The starting design was an antibody Fv directed at a forkhead-associated protein from an unclassified Mycobacterium.

Target sequence: MAETVELAMHTLLTAISELPEPTHPDFSPKATKTLADLRRLERLASSAARNAKGSPSVILALSGVRRSYNDLMMRAARSPAATLGQRLYGARHRAELNLEEAANGAGLPVSVLEDAEAERSIAPEAARAIENLIAQLTIS

Starting design: VH: QVQLQQSDAELVKPGASVKISCKASGYTFNFRFTHWVKQKPEQGLEWIGYILFFIIRAKYNEKFKGKATLTADKSSSTAYMQLNSLTSEDSAVYFCKMKLKGYWGQGTTLTVSS VL: DIVMTQSQKFMSTSLGNRVSVTCKASQNVYKDLAWFQQKPGQSPKTLIYSATKRDSGVPDRFTGSGSGTDFTLTINNVQSEDLAEYFCQQRDSSVRTFGGGTKLEIK

This is the structural model for those sequences.
């Protein structure tokens, strides 16, 4: 399992290295696709870590996936074309808030913020509440 | 209307410590970031750090780690900054400010007598 | 640390004129820049955040522009109450830094 995660990560790291600057029009679509692949890989690696009773090699691989995901999300949040989910992720991480803490501040269920960051559909009212949260978290 | 009231001016001896308060009144947001800023006439403004009231978490400019300690009391809506091991270089006006709305406290003048 | 440079320490103008205060960052800070006004004997006041957005209660004659490394605060139709020192601040890095300030005098 650790080898499978590492092989998939090699492919994704190559894709990340080939991303243009965040201001390039191709950046956001490609980064968003790569982020979706990283979310899928994190899910697989996380499941493997639970099944392997915390094997050191699987835990290390999972840590690498999570680090790459965080780095790319933070990079994507800087793009003029950043999605709402990418902007939320960037804003709350710069404020050093986990997802539950941010959800409490927005008055929303954690699952709604999870959906937004995973690029899943959310209600327009929830999107407006998240926009307001991002504005509050932006340091003035 | 939010207002920030700081504690009175302090005159202290080198090597002492001082604790400056910043009390917020009026309605505030859940994510209340209280920033602290140092102002010396010749050096302009320096950011010291902030404290987040919601979870009582502080962040510091590395330059001020060990010099400043930021705390807060949620029940009184008061942020505190303690300055340790004072020298003449710490003589300045210290401001608190809230992240949103652009409100600043009136400033607290600290004089460290040599 | 990101160095913020305001090359003009002093500026002088007349009522009704337009003035521009510049601020340059030593590296890309995107739009994570704020402008502050400090009138003599007063606390600073936030004018602009996110490079271009006015804080509440700030007159529309104050405008912010720029992104990346070069930023400008423009004051249109200068009023007597605009006598102040103006500071920029970057908020992109974990260490916030200020420009050295620009003092505006009104003749």
């Amino acid at each position: 399992m650790a080898e499978t995660v590492e092989l998939a990560m090699h492919t994704l790291l190559t894709a990340i290295s080939e991303l243009p600057e965040p201001t390039h029009p191709d950046f956001s679509p490609k980064a968003t696709k790569t982020l979706a692949d990283l979310r899928r890989l994190e899910r697989l690696a996380s499941s493997a870590a639970r099944n392997a009773k915390g094997s050191p090699s699987v835990i290390l691989a999972l840590s690498g996936v999570r680090r790459s995901y965080n780095d790319l999300m933070m990079r994507a949040a800087r793009s003029p074309a950043a999605t709402l989910g990418q902007r939320l992720y960037g804003a709350r991480h710069r404020a050093e808030l986990n997802l539950e803490e941010a959800a409490n501040g927005a008055g929303l269920p954690v699952s709604v913020l999870e959906d937004a960051e995973a690029e899943r559909s959310i209600a327009p009212e929830a999107a407006r509440a998240i926009e307001n949260l991002i504005a509050q978290l932006t340091i003035s | 209307q939010v207002q920030l009231q700081q504690s009175d001016a302090e005159l202290v001896k080198p090597g002492a410590s001082v604790k400056i308060s910043c009390k917020a009144s009026g309605y505030t947001f859940n994510f209340r970031f209280t920033h602290w800023v140092k102002q010396k006439p010749e050096q302009g403004l320096e950011w010291i750090g902030y404290i987040l009231f919601f979870i009582i978490r502080a962040k510091y400019n590395e330059k001020f780690k060990g010099k400043a300690t930021l705390t807060a009391d949620k029940s009184s809506s008061t942020a505190y900054m303690q300055l340790n091991s004072l020298t003449s270089e710490d003589s300045a006006v210290y401001f608190c400010k809230m992240k949103l709305k652009g409100y600043w406290g009136q400033g607290t003048t600290l004089t460290v007598s040599s | 640390d990101i160095v913020m440079t305001q090359s003009q320490k002093f500026m002088s103008t007349s009522l009704g004129n337009r003035v521009s205060v510049t601020c340059k960052a030593s590296q890309n800070v995107y739009k994570d820049l704020a402008w502050f006004q400090q009138k003599p004997g007063q606390s600073p006041k936030t004018l602009i955040y996110s490079a271009t957005k006015r804080d509440s209660g700030v007159p529309d004659r104050f405008t912010g522009s720029g992104s990346g490394t070069d930023f400008t605060l423009t004051i249109n139709n200068v009023q007597s109450e605009d006598l102040a020192e103006y500071f920029c601040q970057q908020r992109d890095s974990s260490v916030r830094t200020f420009g050295g300030g620009t003092k505006l005098e009104i003749k």

All structures and effects on binding described here came from computation, and none was tested by experiment. Numbering runs sequentially along each chain. Binder residues are marked VH or VL, and unmarked residues belong to the target.

The Fv sat against a largely helical surface. VH Phe31 packed on a nonpolar patch formed by Leu97, Gly105, Leu133 and Leu137. In CDR-H2, VH Arg57 and VH Lys59 made salt bridges with Glu101 and Glu96, respectively. VL Asp32 paired with Arg78 and Arg94, while VL Asp92 and VL Tyr30 also met Arg78. VH Lys99 and VL Arg91 hydrogen-bonded to the backbone near the target's C-terminus.

Each design was compared with the reference, the best design up to that point.

## Design 1

Grafting VL Asp92Leu and VL Arg96Lys onto the starting design loosened its predicted grip. VL Asp92 had formed a salt bridge with Arg78, whereas VL Arg96 had no steady contact. Leucine cannot pair with arginine's charge, a plausible cost, but the variant could not be placed reliably and the changes were not separated. Neither was kept.

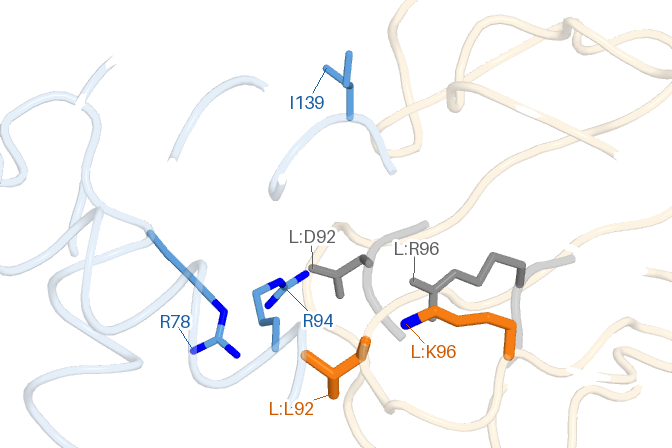
VL Asp92Leu and VL Arg96Lys near Arg78, Arg94 and Ile139, with old side chains gray, new ones orange and target residues blue. Dashes in these pictures mark polar contacts in a single prediction; the text follows the consensus of the predictions, so the two can differ.

## Design 2

Bearing VH His35Met, the binder was predicted to bind less strongly. The histidine had made no lasting contact with the target, and the methionine variant had no dependable pose. Contacts did not explain the loss, and histidine stayed.

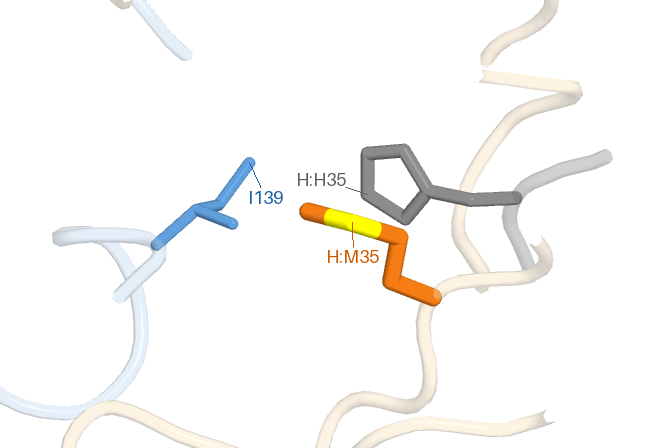
VH His35Met beside the target's Ile139.

## Design 3

Consider VH Phe31Trp, VH Tyr50Glu, VL Tyr49Gln and VL Arg96Asn, which together worsened predicted binding and were discarded. VH Phe31 had occupied the nonpolar patch and VH Tyr50 had grazed Ala95, while neither VL residue had steady contacts. Tryptophan may have been too bulky for the patch, but with an uncertain pose and simultaneous changes, no cause could be singled out.

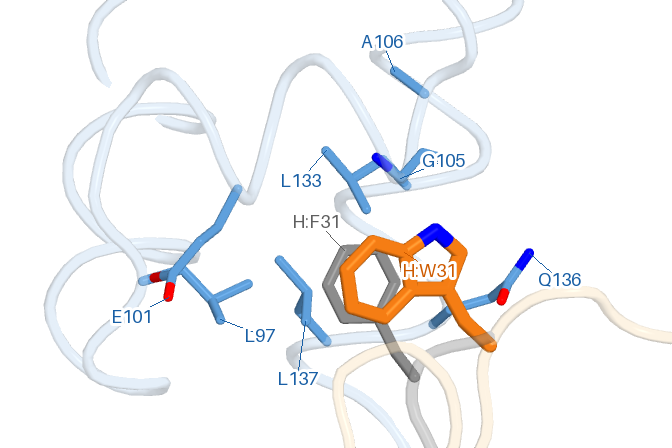
VH Phe31Trp with Leu97, Gly105, Leu133, Leu137 and neighboring target residues.

## Design 4

The VL Tyr30Lys variant was dropped, as it was predicted to bind worse. This CDR-L1 tyrosine had packed on Arg78, and aromatic rings make good partners for arginine's flat, charged head. Lysine removed the ring and could have repelled Arg78, although no reliable pose emerged to show it.

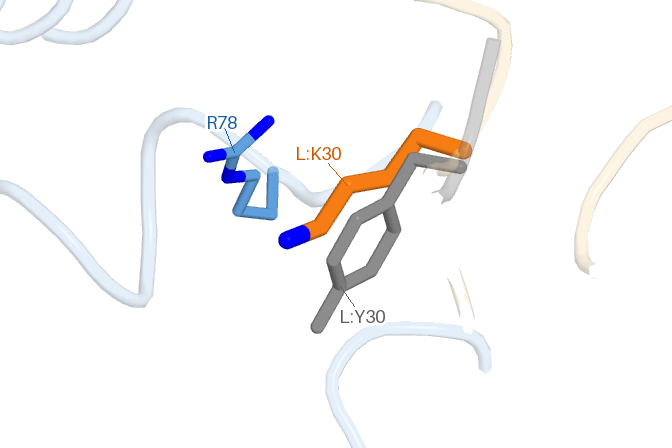
VL Tyr30Lys near Arg78, with the variant laid onto the earlier design's pose.

## Design 5

With VH Asn30Thr, predicted binding improved greatly. The CDR-H1 asparagine had only brushed Gly105, whereas threonine packed against it. Glycine leaves a helix surface exposed, which may suit a short, branched neighbor. VH Phe54 also gained packing on Asn104, and VH Leu100 on Ile139, suggesting better seating across the site. This design became the reference.

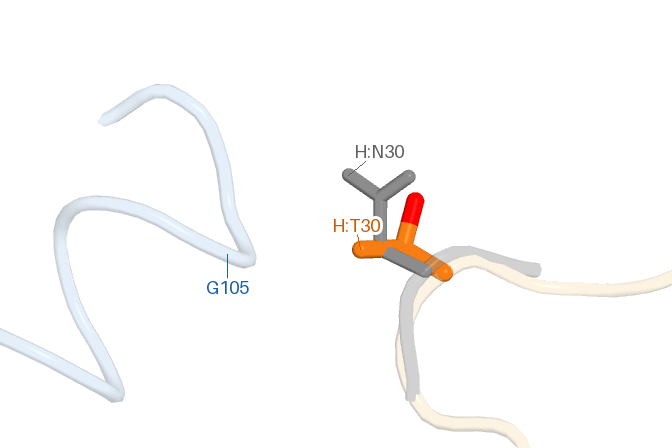
VH Asn30Thr beside the target's Gly105.

## Design 6

The VH Lys99Ser form was predicted to grip more tightly and became the new reference. By this stage the CDR-H3 lysine only packed on Ile139, and serine scarcely reached that residue. Less contact does not itself explain a gain. Possibly it helped to remove a long, charged side chain from nonpolar surroundings.

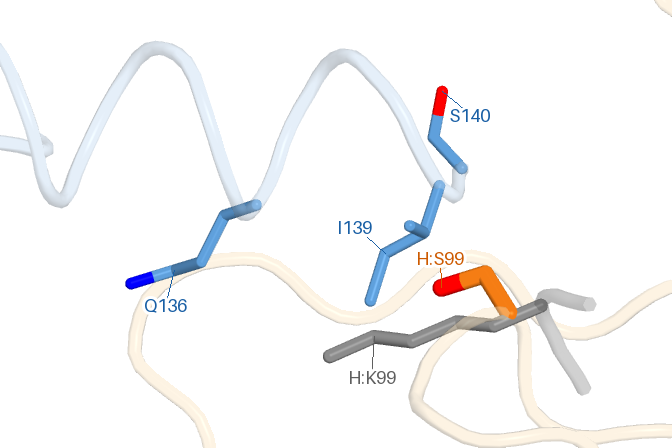
VH Lys99Ser with the target's Gln136, Ile139 and Ser140.

## Design 7

Introducing VH Arg57Lys and VL Asp92Glu weakened the predicted hold, and the pair was rejected. Like the arginine, VH Lys57 hydrogen-bonded to the Glu96 backbone and formed a salt bridge with Glu101. VL Glu92 likewise preserved the bridge to Arg78. The contacts thus offered no explanation, though arginine's broader head can hold several partners more readily than lysine's single amino group.

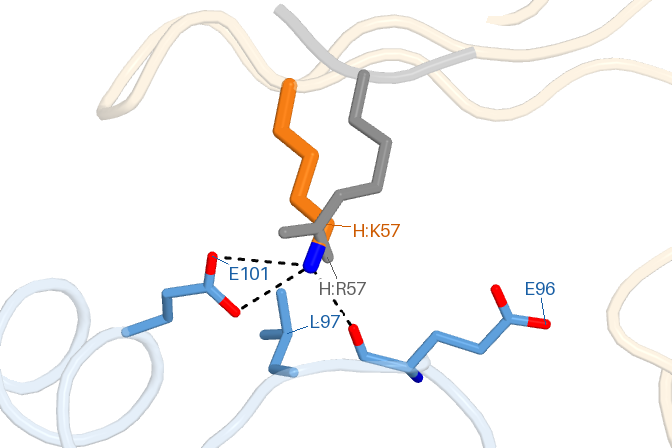
VH Arg57Lys with the target's Glu96, Leu97 and Glu101.

## Design 8

Carrying VL Tyr30Gln, the binder was expected to bind less strongly. Glutamine still packed on Arg78, but presumably offered a poorer surface than the ring. Since a neutral replacement had now lost ground as well as a positive one, repulsion alone could not account for the preference. Tyrosine remained.

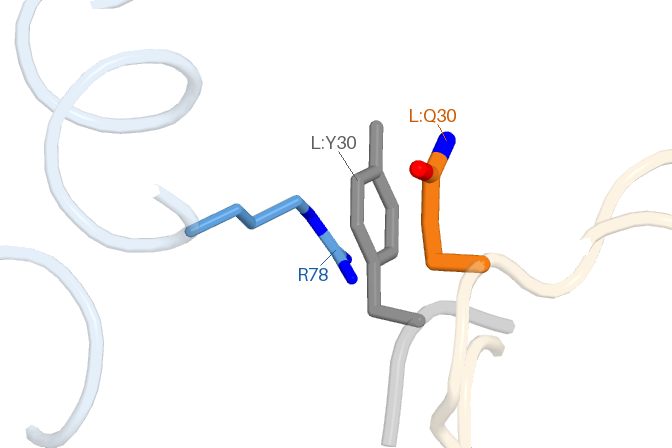
VL Tyr30Gln beside the target's Arg78.

## Design 9

VL Asp32Phe and VL Arg91His together improved predicted binding, and both entered the reference. VL position 32 exchanged a salt bridge with Arg78 for packing on Arg94 and Thr138. The hydrogen bond from VL position 91 moved from the backbone of Ser140 to that of Thr138, and VL Ser94 gained packing on Glu96. Added packing or the removal of a positive charge near the target's arginines could have helped, but neither change could be credited alone.

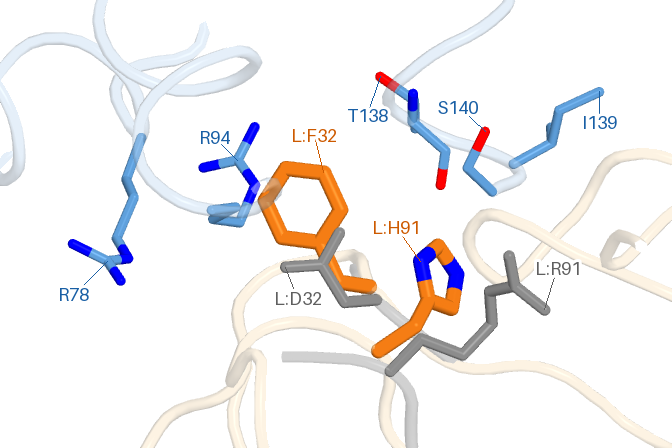
VL Arg91His and VL Asp32Phe with Arg78, Arg94, Thr138, Ile139 and Ser140.

## Design 10

The VH Leu100Pro variant brought no clear gain or loss in predicted binding and was not kept. Leucine had packed on Ile139 and shared a backbone-to-backbone hydrogen bond with it. Proline, which lacks a backbone NH, packed on Gln136 instead.

The rearrangement spread. VH Phe29 and VH Phe31 gained contacts with Gln136, and VH Phe33 moved from Ser140 to Leu137. Meanwhile VH Ile55 left Glu101 and VH Lys101 left Ile139. Gains and losses apparently balanced.

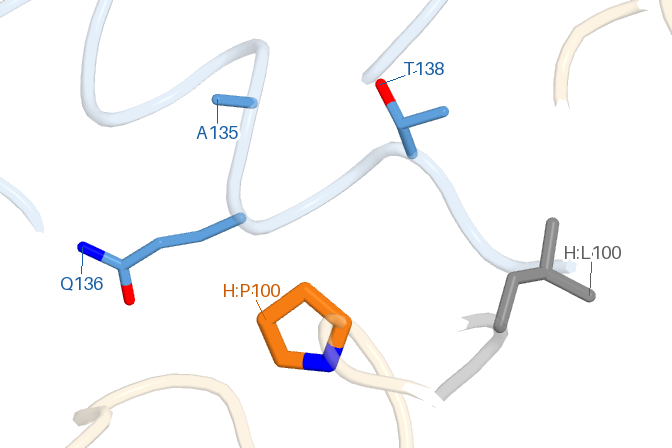
VH Leu100Pro near Ala135, Gln136 and Thr138, with the old binder laid onto the new pose.

## Design 11

With VL Asp92Glu alone, predicted binding held steady, so the reference stood. The longer acid kept the salt bridge to Arg78, and VH Phe31 gained a hydrogen bond involving the backbone at its contact with Gln136. Either acid seemed to serve. This pointed to VH Arg57Lys as the likelier liability in design 7, although the reference had changed since then.

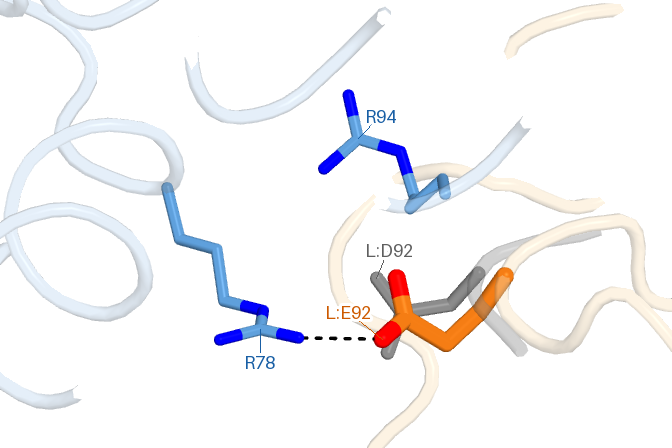
VL Asp92Glu with the target's Arg78 and Arg94.

## Design 12

The VH Phe33Trp form was predicted to grip about as tightly and was not adopted. Phenylalanine had packed on Ser140. Tryptophan kept that contact and reached Ala95 and Leu97, while VH Tyr50 gained a hydrogen bond to Glu96. There was evidently room for a larger ring, but the extra contacts brought no clear benefit.

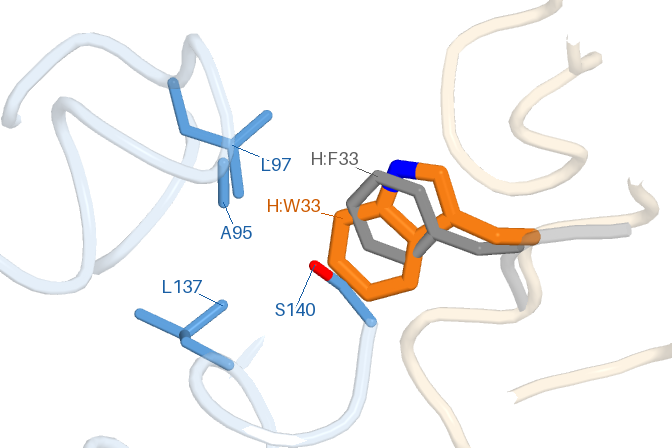
VH Phe33Trp with the target's Ala95, Leu97, Leu137 and Ser140.

## Design 13

Placing VL Ser94Asp on the reference greatly loosened its predicted grip. The CDR-L3 serine had packed on Glu96 and hydrogen-bonded to it. Aspartate replaced that hydroxyl with a negative charge close to the target's own, so repulsion was the likely cause. A new backbone hydrogen bond between VL Asp92 and Arg94 did not compensate, and serine stayed.

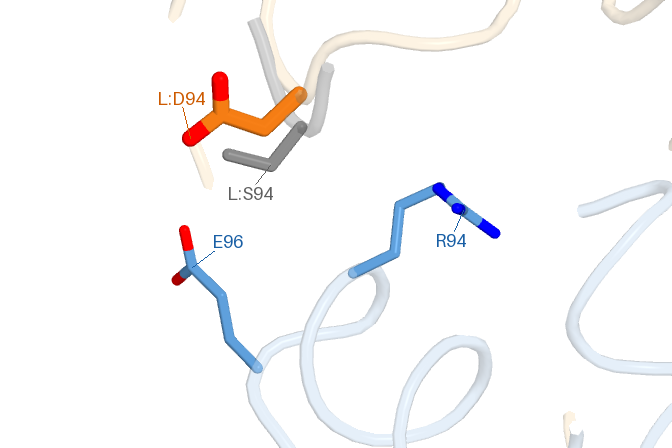
VL Ser94Asp with the target's Arg94 and Glu96.

## Design 14

Bearing VH Phe33Leu, VH Leu100Glu, VL Tyr30Arg and VL His91Arg, the binder was predicted to bind far less strongly. The original residues had contacted Ser140, Ile139, Arg78 and Thr138, respectively, and the variant could not be positioned with confidence. An acid beside nonpolar Ile139 and an arginine facing Arg78 were both plausible mismatches, but their shares of the loss were unknown. All were discarded.

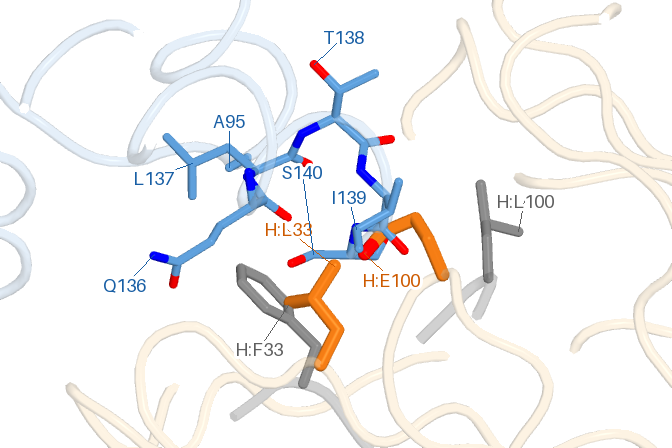
VH Leu100Glu and VH Phe33Leu near Ala95 and target residues Gln136 to Ser140, with the variant laid onto the earlier design's pose.

## Design 15

Consider VH Phe31Ile, VH Phe53Leu, VL Phe32Asp and VL Asp92Glu, which together improved predicted binding and were carried forward. VH Ile31 kept the packing on Leu97, Gly105 and Leu137 but no longer touched Leu133. VH position 53 had no steady contact before or after. The restored VL Asp32 traded packing on Arg94 and Thr138 for a salt bridge with Arg94, and VL Glu92 added packing to its bridge with Arg78.

Elsewhere, VH Phe29 gained packing on Gln136, while VH Thr30 lost its packing on Gly105 and VL Ser94 its packing on Glu96. Giving each target arginine an acidic partner may have helped, but no single change could claim the gain.

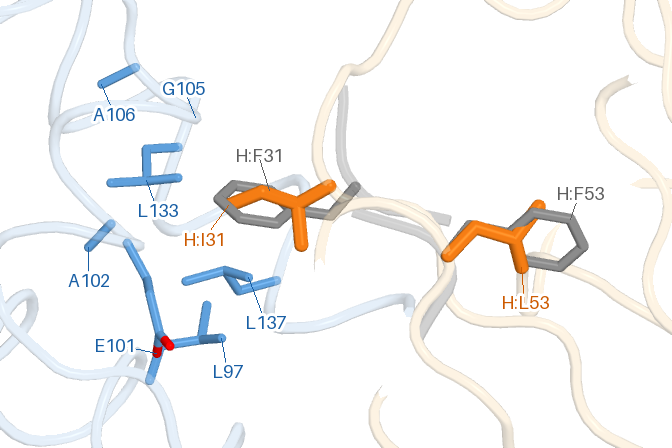
VH Phe31Ile and VH Phe53Leu with Leu97, Glu101, Gly105, Leu133, Leu137 and neighboring target residues.

## The resulting design

Design 15 was the best overall, with a confidently modeled interface and predicted binding far better than at the start. It carried VH Asn30Thr, Phe31Ile, Phe53Leu and Lys99Ser, together with VL Arg91His and Asp92Glu.

Final design: VH: QVQLQQSDAELVKPGASVKISCKASGYTFTIRFTHWVKQKPEQGLEWIGYILLFIIRAKYNEKFKGKATLTADKSSSTAYMQLNSLTSEDSAVYFCKMSLKGYWGQGTTLTVSS VL: DIVMTQSQKFMSTSLGNRVSVTCKASQNVYKDLAWFQQKPGQSPKTLIYSATKRDSGVPDRFTGSGSGTDFTLTINNVQSEDLAEYFCQQHESSVRTFGGGTKLEIK

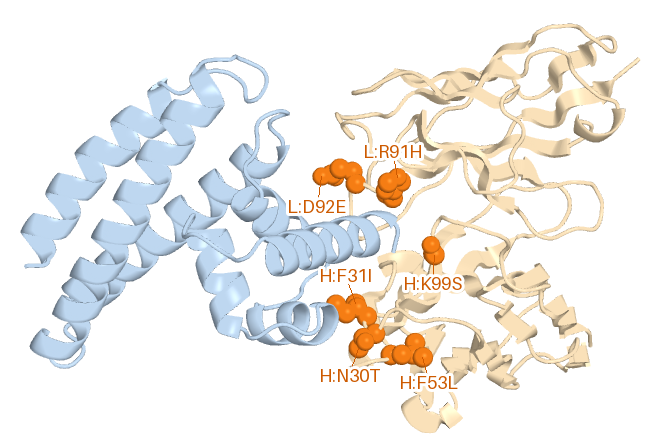
The final complex, with the target pale blue, the binder pale orange and side chains that differ from the start as orange spheres.

## What the target wants

On the patch around Leu97, Gly105 and Leu137, the predictions favored a nonpolar residue at VH 31, either phenylalanine or isoleucine. Threonine at neighboring VH 30 gave the largest gain from a single change. At the target's C-terminus, they favored serine over lysine at VH 99. The best design held this segment with VH Leu100 on Ile139, VH Phe33 on Ser140, and backbone hydrogen bonds from VL His91 to Thr138 and VL Arg96 to Ser140.

The charged surfaces called for complementary partners. Arg78 was best served by tyrosine at VL 30 and either acid at VL 92, while Arg94 accepted aspartate or phenylalanine at VL 32. Opposite Glu96 and Glu101, the favored designs kept VH Arg57, VH Lys59 and the hydroxyl of VL Ser94.

Above all, the predictions argued against an acid at VL 94, beside Glu96. They also disfavored lysine or glutamine at VL 30 and methionine at VH 35. Lysine at VH 57, tryptophan at VH 31, glutamate at VH 100 and leucine at VL 92 remained suspect, though each was tried only alongside other changes.